# Fitting a minibinder to a helical repeat of CagY

The target, a CagY family CD-EC repeat-containing protein from Helicobacter pylori, poses a problem of mixed chemistry. Its helices set leucine, valine and alanine among many lysines and glutamates, so a binder must cover nonpolar surface while accommodating the charges beside it.

The target sequence, possibly one domain of the protein: KECEKLLTPEARKLLEEAKESVKAYKDCVSRARNEKEKQECEKLLTPEARKLLEESKKSVKAYLDCVSKAKNEAERKECEKLLTPEARKLLEESKKSVKAYLDCVSKAKNEAERKECEKLLTPEARKLLENQALDCLKNAKTDEERKE

The starting binder, 76 residues long: SDDELFEVFAEFLREIMKKIAKKHGVSDEAVDRIIESMRELMRELAAEGMPPREVFLRSHVAALLQFDFALERAQQ

Backbone model:
């Protein structure tokens, strides 16, 4: 019952493997004594991977900095202009997907109709709703205390 | 190497999200769960045969969507 940190063996194993890959790059850089040796470490990352990483970091950092200062939904929506065109499109599609799903579910009369609504979800929207379901289960014990 | 790229980006995202989360009342736990959810989606999409570039794109968008929602809830 106290094993929330150990949700599944597969998830834990995957996390450990990912940390080993990042460790290899970091170890290489920490041992580099000059710029030439640092360049050798970059061979662990393909040129396309490096470009994708840098473009994504720049775009996402700008977006998140903008969102950090936003006071409402309208200002947060303006921040979406800082995302790459591909990321912005997917984010907007996923927000529409969530709204369509919730509307569909609100009209469903049984589980079969609710399951049909799931066809409206993008993968991104599905993950959001899964997290919401987990939050709901986590807070079920305190619903009397919250009155929400 | 592709795994290294994803993990470097995931840690970058976790760090910046936690800094923003502190200012807006979103817990470190909520951010950690968003990042783990992103990794789960990466695995699922890759298992379905989705190209690595698209897996990366969709996964971090999913994290951004969830963080956006968390910030909205914290403001209400």
């Amino acid at each position: 019952k106290e094993c929330e940190k150990l949700l599944t063996p597969e998830a834990r194993k995957l996390l450990e493997e990912a940390k080993e890959s990042v460790k290899a790059y970091k170890d290489c850089v920490s041992r580099a004594r000059n710029e030439k040796e640092k360049q050798e470490c970059e061979k662990l990352l393909t040129p396309e991977a490096r470009k994708l990483l840098e473009e994504s970091k720049k775009s996402v950092k700008a977006y998140l900095d903008c969102v950090s200062k936003a006071k409402n939904e309208a200002e947060r929506k303006e921040c979406e202009k800082l995302l790459t065109p591909e990321a912005r499109k997917l984010l907007e599609e996923s927000k529409k997907s969530v709204k369509a799903y919730l509307d569909c579910v609100s009209k469903a009369k049984n589980e079969a109709e609710r399951k049909e609504c799931e066809k409206l979800l993008t993968p991104e929207a599905r993950k959001l709703l899964e997290n919401q379901a987990l939050d709901c289960l986590k807070n079920a014990k305190t619903d009397e205390e919250r009155k929400e | 190497s592709d795994d290294e790229l994803f993990e470097v980006f995931a840690e970058f995202l976790r760090e910046i999200m936690k800094k923003i989360a502190k200012k807006h009342g979103v817990s470190d736990e909520a951010v950690d769960r968003i990042i783990e959810s992103m990794r789960e989606l990466m695995r699922e999409l890759a298992a379905e045969g989705m190209p690595p570039r698209e897996v990366f794109l969709r996964s971090h968008v999913a994290a951004l969507l969830q963080f956006d929602f968390a910030l909205e809830r914290a403001q209400q």

All structures and changes in binding here are computed, not measured. Every mutation is in the binder, and each mutant is made from and compared with the best design so far.

## 1. Phe69 to Tyr

Q: Would the binder be predicted to bind better or worse after Phe69 to Tyr?

A: Neither; it should be similar. In the binder's third helix, both rings lie against target Leu128 and Gln132, so the hydroxyl seems to add little. Binder Arg73 loses its polar links to the target and Gln75 gains one. The starting design stays.

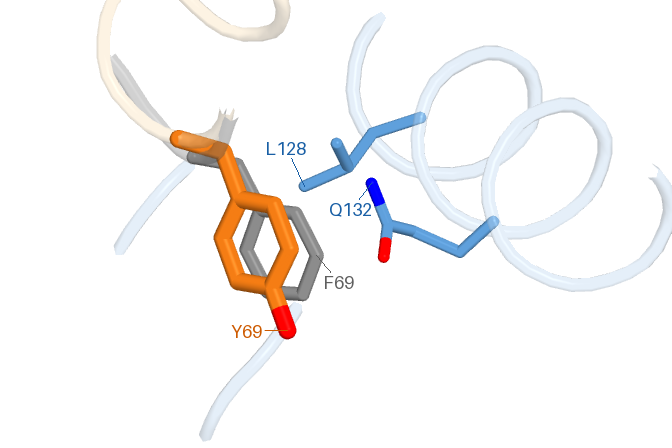
Phe69 to Tyr beside Leu128 and Gln132, with the old side chain gray, the new one orange and target residues blue. The close-ups each come from a single predicted structure, whose polar contacts are dashed; the text goes by what most predictions agree on, which may be fewer bonds.

## 2. Glu36 to Arg

Q: Does Glu36 to Arg compromise predicted binding?

A: No, predicted binding is intact. Neither side chain makes lasting contact with the target from this second-helix position, which probably explains why reversing the charge matters so little. The mutation is not kept.

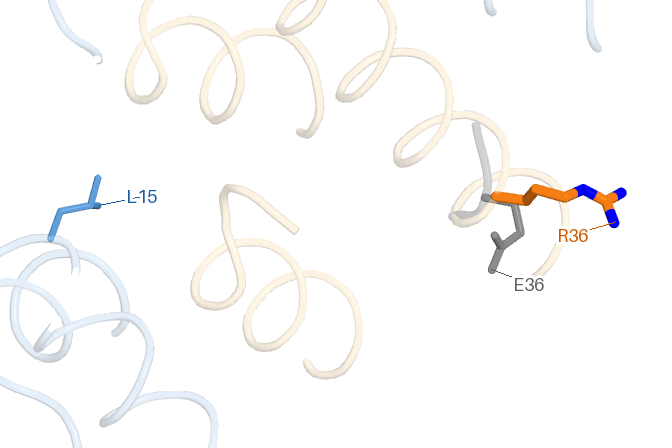
Glu36 to Arg, shown with target Leu15.

## 3. Gln66 to Val

Q: How does the Gln66 to Val mutant compare with the best design so far?

A: It is predicted to bind more weakly and is dropped. Gln66, in the third helix, rests on target Leu128 and hydrogen-bonds to Asn131. The mutant cannot be placed reliably, but valine is shorter, cannot make that bond and suits helices less well, any of which could contribute.

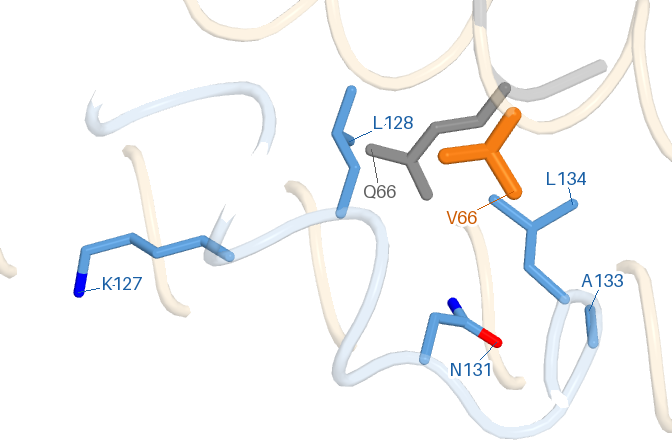
Gln66 to Val near target Lys127, Leu128 and Asn131.

## 4. Leu13 to Ala, Phe56 to Ile, Leu64 to Arg

Q: Would you expect Leu13 to Ala, Phe56 to Ile and Leu64 to Arg to loosen the binder's hold?

A: Yes, the predicted hold loosens, and the mutant is discarded. Binder Leu13, in the first helix, only grazes the target. In the third, Phe56 covers target Leu52 and Ser56, while Leu64 meets target Val60, Tyr63 and Leu64. Arginine would bring charge into that nonpolar patch, but with three mutations and an uncertain pose, the cause stays open.

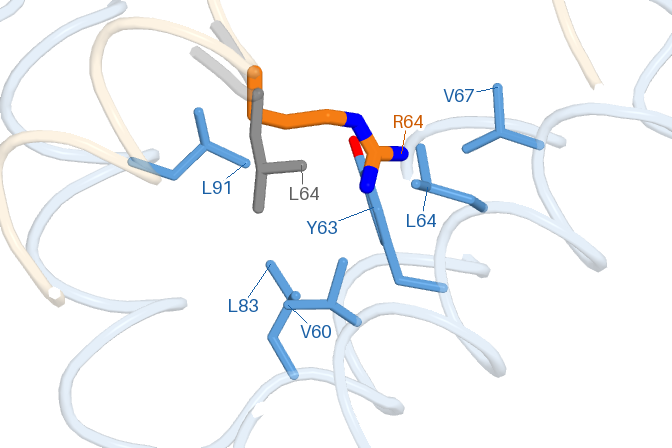
Leu64 to Arg near target Val60, Tyr63 and Leu64, with the mutant laid onto the earlier design's pose.

## 5. Glu7 to Phe

Q: Does the Glu7 to Phe mutant hold on as well as before?

A: Yes, about as well, by prediction. Glu7, in the first helix, has no stable partner, whereas phenylalanine reaches target Val22. Meanwhile binder Asp68 and Arg73 lose their salt bridges, perhaps offsetting the new packing. It is not adopted.

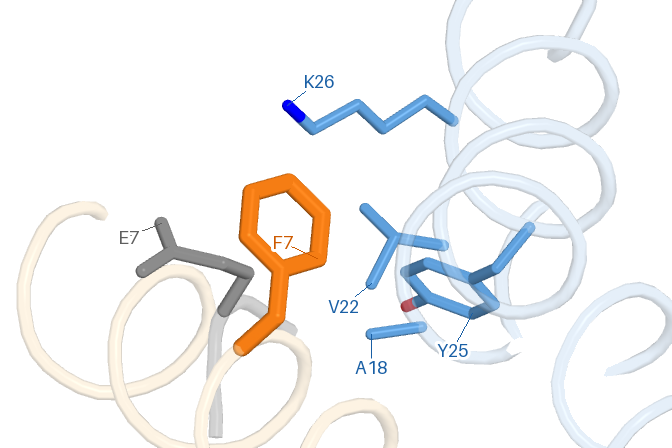
Glu7 to Phe near target Val22, Tyr25 and Lys26.

## 6. His24 to Thr

Q: Should binding be better or worse after His24 to Thr?

A: Neither; the prediction is about the same. His24, late in the first helix, touches target Ser68 and hydrogen-bonds to its backbone. Threonine keeps the touch without the bond, and binder Leu71 picks up target Val67. The bond looks dispensable, and the design stays as it is.

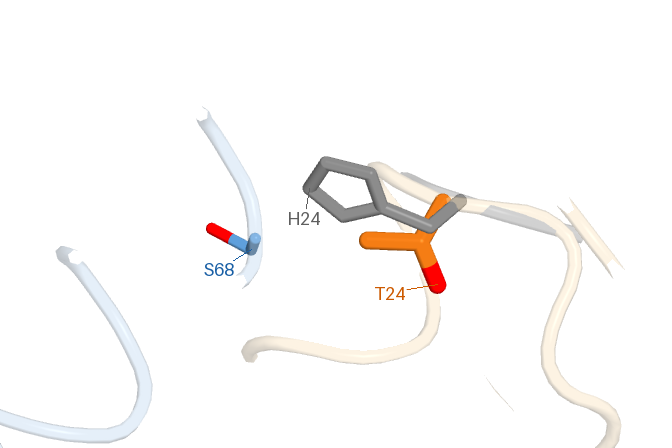
His24 to Thr beside target Ser68, with the old binder laid onto the new pose.

## 7. Glu40 to Gln

Q: Is predicted binding compromised by Glu40 to Gln?

A: No, it is essentially unchanged. Glu40, in the second helix, forms a salt bridge with target Lys127, which neutral glutamine merely brushes. Exposed charge pairs often gain little over contact with water, and that may apply here. This mutation is also left behind.

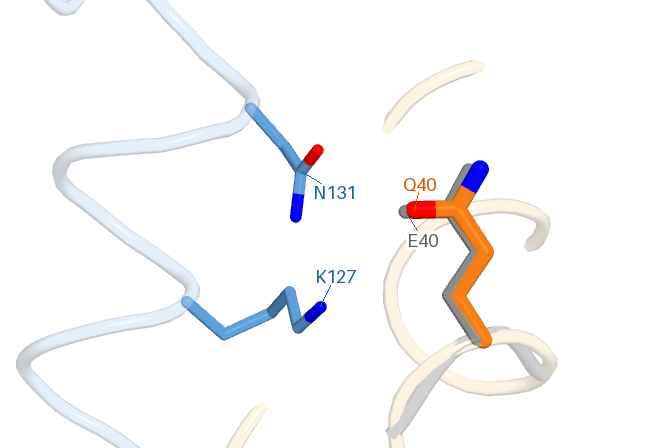
Glu40 to Gln near target Lys127 and Asn131, with the old binder laid onto the new pose.

## 8. Ile16 to Asp, Asp68 to Gln, Phe69 to Leu

Q: How does a mutant with Ile16 to Asp, Asp68 to Gln and Phe69 to Leu bind?

A: More weakly than the best design so far, by prediction, so it is set aside. Ile16, in the first helix, lies on target Lys61 and Leu64. In the third, Asp68 pairs with target Arg76 and Lys95, and Phe69 covers Leu128. Lost packing or lost charge pairing could be responsible, but no dependable pose emerges and the mutations cannot be separated.

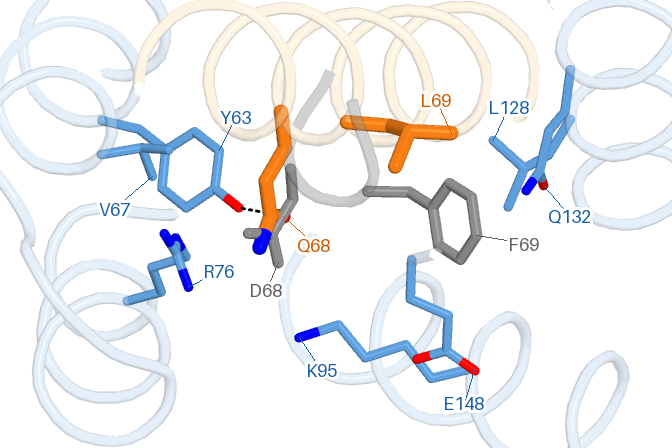
Asp68 to Gln and Phe69 to Leu near target Arg76, Lys95, Leu128 and Gln132.

## 9. Glu29 to Val, Val61 to His, Phe69 to Val

Q: Would you expect Glu29 to Val, Val61 to His and Phe69 to Val to loosen the hold?

A: Yes, the predicted hold loosens greatly, and none is kept. Glu29, in the second helix, hardly reaches target Lys138, but Val61, in the third, nestles among target Ala87, Leu90, Leu91 and Glu124. A bulkier, polar histidine may fit poorly there, and valine at 69 offers less surface than a ring. Both ideas are tentative, since the mutations come together and the pose is unresolved.

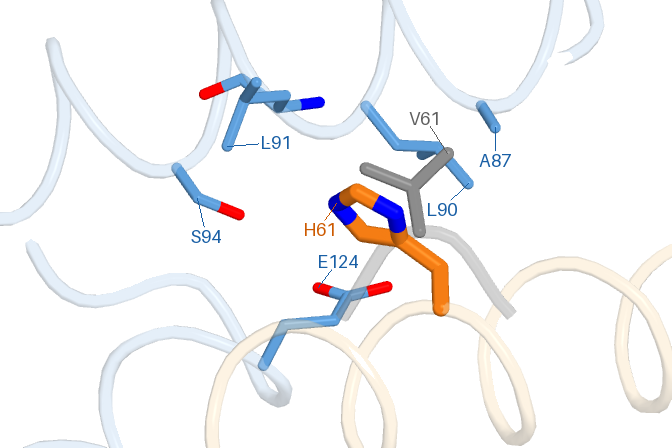
Val61 to His among target Ala87, Leu90, Leu91 and Glu124.

## 10. Leu65 to Gly

Q: Does the Leu65 to Gly mutant hold on as well as before?

A: No, it is predicted to hold less well and is rejected. Binder Leu65 fills the space between target Leu91, Lys95, Glu124 and Leu128. The mutant's placement is uncertain, but glycine probably leaves a gap and makes the third helix more flexible.

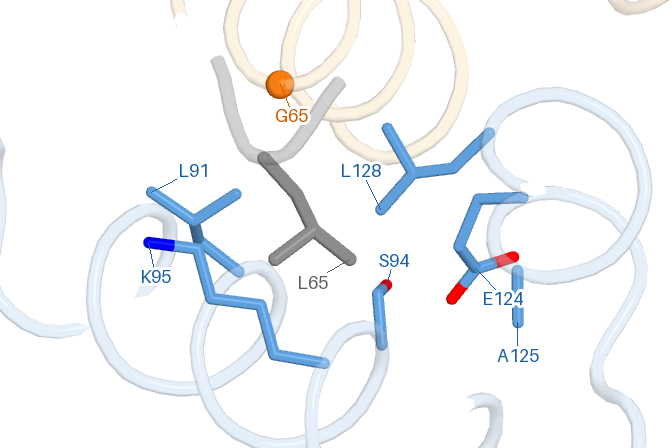
Leu65 to Gly among target Leu91, Lys95, Glu124 and Leu128.

## 11. Leu41 to Ser

Q: Would the binder bind better or worse after Leu41 to Ser?

A: Better, by prediction, and this becomes the best design so far. Leu41, in the second helix, leans on target Pro123 and Lys127, while serine only skims Lys127, and binder Glu40 loses its salt bridge. These losses do not explain a gain. The smaller residue may let the binder settle differently: its Lys23 now bonds to the backbone of target Ser68, His60 meets target Val60, and Leu71 meets target Arg76.

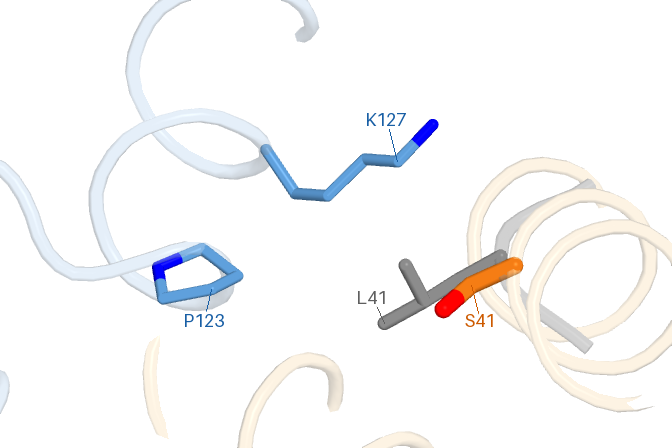
Leu41 to Ser beside target Pro123 and Lys127.

## 12. Phe12 to Leu, Lys23 to Ile, Glu72 to Arg

Q: Do Phe12 to Leu, Lys23 to Ile and Glu72 to Arg compromise binding?

A: Yes, predicted binding is severely compromised, so the Ser41 design stands. In the first helix, Phe12 lies along target Lys57, and Lys23 donates a hydrogen bond that isoleucine cannot. Glu72, in the third, pairs with target Arg76, which arginine might repel, although target Glu73 is also close. Without a trustworthy pose or separate mutants, no one mutation can be blamed.

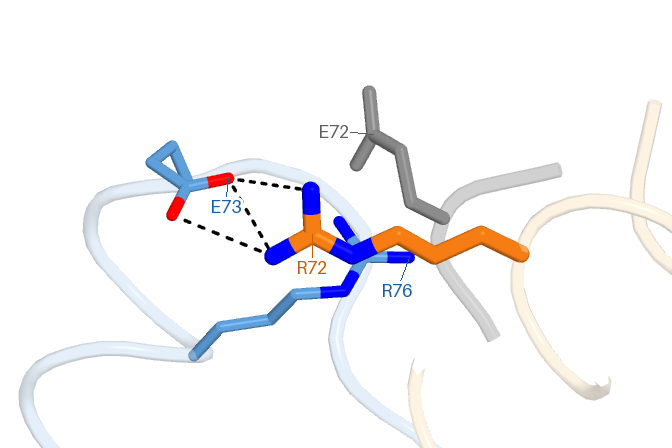
Glu72 to Arg near target Glu73 and Arg76.

## 13. Ser1 to Glu, Leu5 to Glu, Ile16 to Glu

Q: How does a mutant with Ser1 to Glu, Leu5 to Glu and Ile16 to Glu bind?

A: It is predicted to bind much like the best design so far, which it does not replace. The terminal Ser1 loses a faint contact. Leu5, by now only lightly engaged in the first helix, gives way to a glutamate resting on target Tyr25. Glu16 trades isoleucine's packing for a salt bridge with target Lys61, though near the like-charged Asp65. Position 16 can evidently accept an acid in this setting, so charge alone need not explain mutant 8.

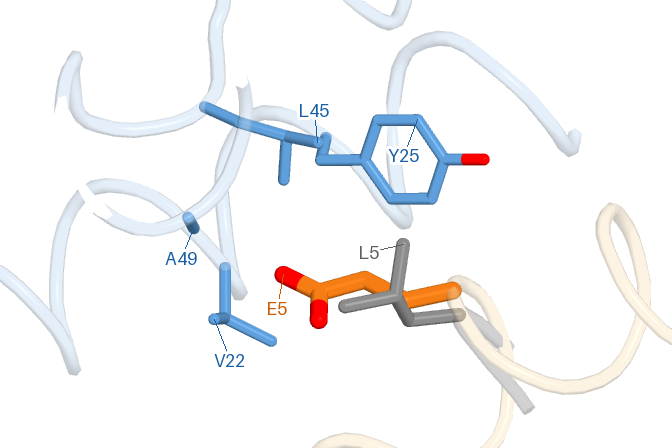
Leu5 to Glu near target Val22, Tyr25 and Ala49, with the old binder laid onto the new pose.

## 14. Leu5 to Phe, Arg33 to Lys, Asp68 to Pro

Q: Would you expect Leu5 to Phe, Arg33 to Lys and Asp68 to Pro to loosen the hold?

A: Yes, the modelled hold loosens, and the mutant is dropped. Phe5 sits more fully than leucine, against target Val22, Leu52 and Leu53. However, Lys33, in the second helix, lacks arginine's salt bridge to target Asp135, and Pro68 touches target Val67 instead of pairing with Arg76 and Lys95. Those bridges also vanish in mutant 5 without a net cost, so proline disturbing the third helix is a plausible, though unisolated, cause.

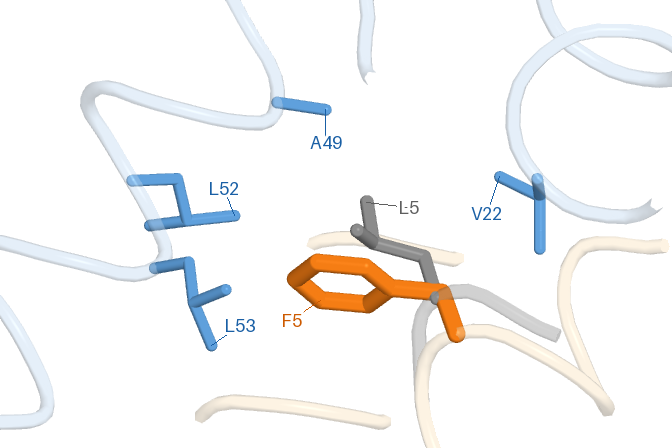
Leu5 to Phe near target Val22, Leu52 and Leu53.

## 15. Glu4 to Leu, Glu15 to Asp, His24 to Asn

Q: Does a mutant with Glu4 to Leu, Glu15 to Asp and His24 to Asn hold on as well as before?

A: Yes, and it is predicted to hold far better, becoming the best design so far. All three lie in the first helix. Glu4 contacts target Val22, Lys23 and Lys26, whereas leucine settles among Ser21, Val22, Tyr25, Leu44 and Leu45, a largely nonpolar patch suited to it. Asp15 forms a salt bridge with target Lys38, where glutamate had no regular partner. Asn24 gives up the backbone bond to target Ser68, and binder Asp68 gains a hydrogen bond to target Tyr63. The new packing and charge pair may both help, but the credit belongs to the set.

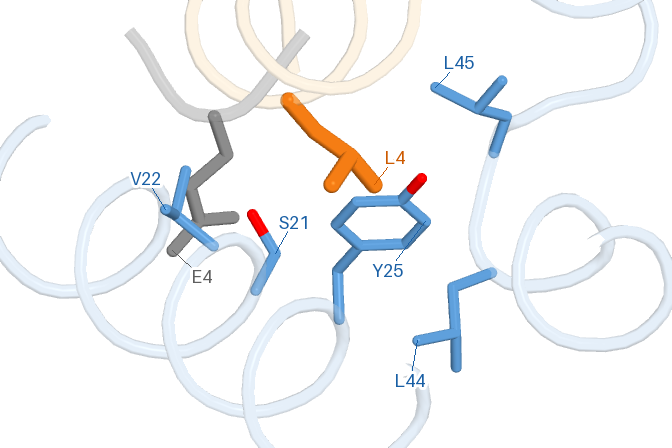
Glu4 to Leu among target Ser21, Val22, Tyr25, Leu44 and Leu45, with the old binder laid onto the new pose.

## 16. Asp3 to Glu

Q: Should binding be better or worse after Asp3 to Glu?

A: Neither; it should be similar. Both acids touch target Ala18 from the start of the first helix, and the extra length finds no new partner. Asp3 stays.

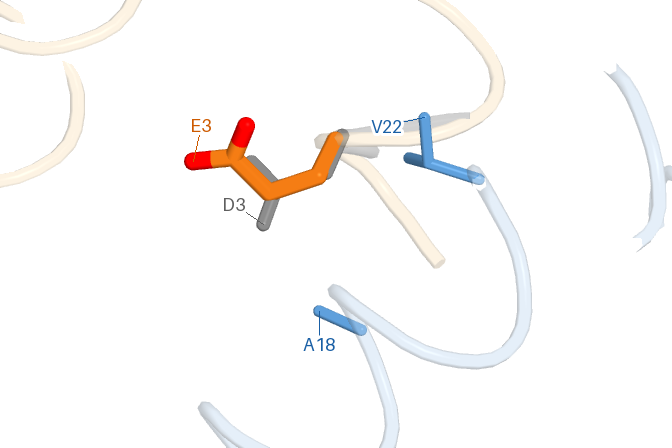
Asp3 to Glu near target Ala18 and Val22.

## What the predictions favor

The best design overall is mutant 15, carrying Glu4 to Leu, Glu15 to Asp, His24 to Asn and Leu41 to Ser. It is predicted to bind far better than the starting design, with a confidently modelled interface.

Its sequence: SDDLLFEVFAEFLRDIMKKIAKKNGVSDEAVDRIIESMRESMRELAAEGMPPREVFLRSHVAALLQFDFALERAQQ

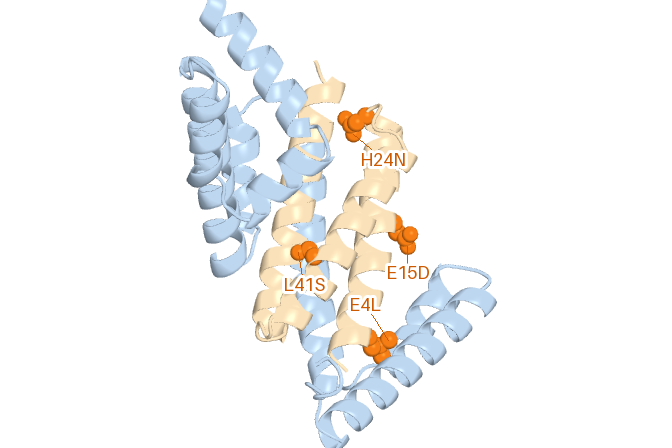
The final complex, with the target pale blue, the binder pale orange and side chains that differ from the start as orange spheres.

The predictions favor an interface carried by the binder's first and third helices. In the first, Leu4 occupies the patch around target Tyr25, Val8 and Phe9 cover target Leu53, and Asp15 faces target Lys38. In the third, nonpolar Val61, Leu64 and Leu65 cover the surface around target Tyr63, Leu91 and Leu128. Beside them, the models favor a hydrogen-bonding glutamine at 66, an aromatic ring at 69, and acids at 68 and 72 facing target Lys95 and Arg76. Single mutants support Leu65 and Gln66 directly, while most other preferences rest on contacts or grouped mutations.

In the second helix, small, polar serine is preferred to leucine at 41, and binder positions 3, 7, 24, 36 and 40 tolerate the substitutions tried. The predictions argue against glycine at 65 and valine at 66 and, more tentatively, against bulky polar or charged groups at 61 and 64, proline at 68 and a positive charge at 72.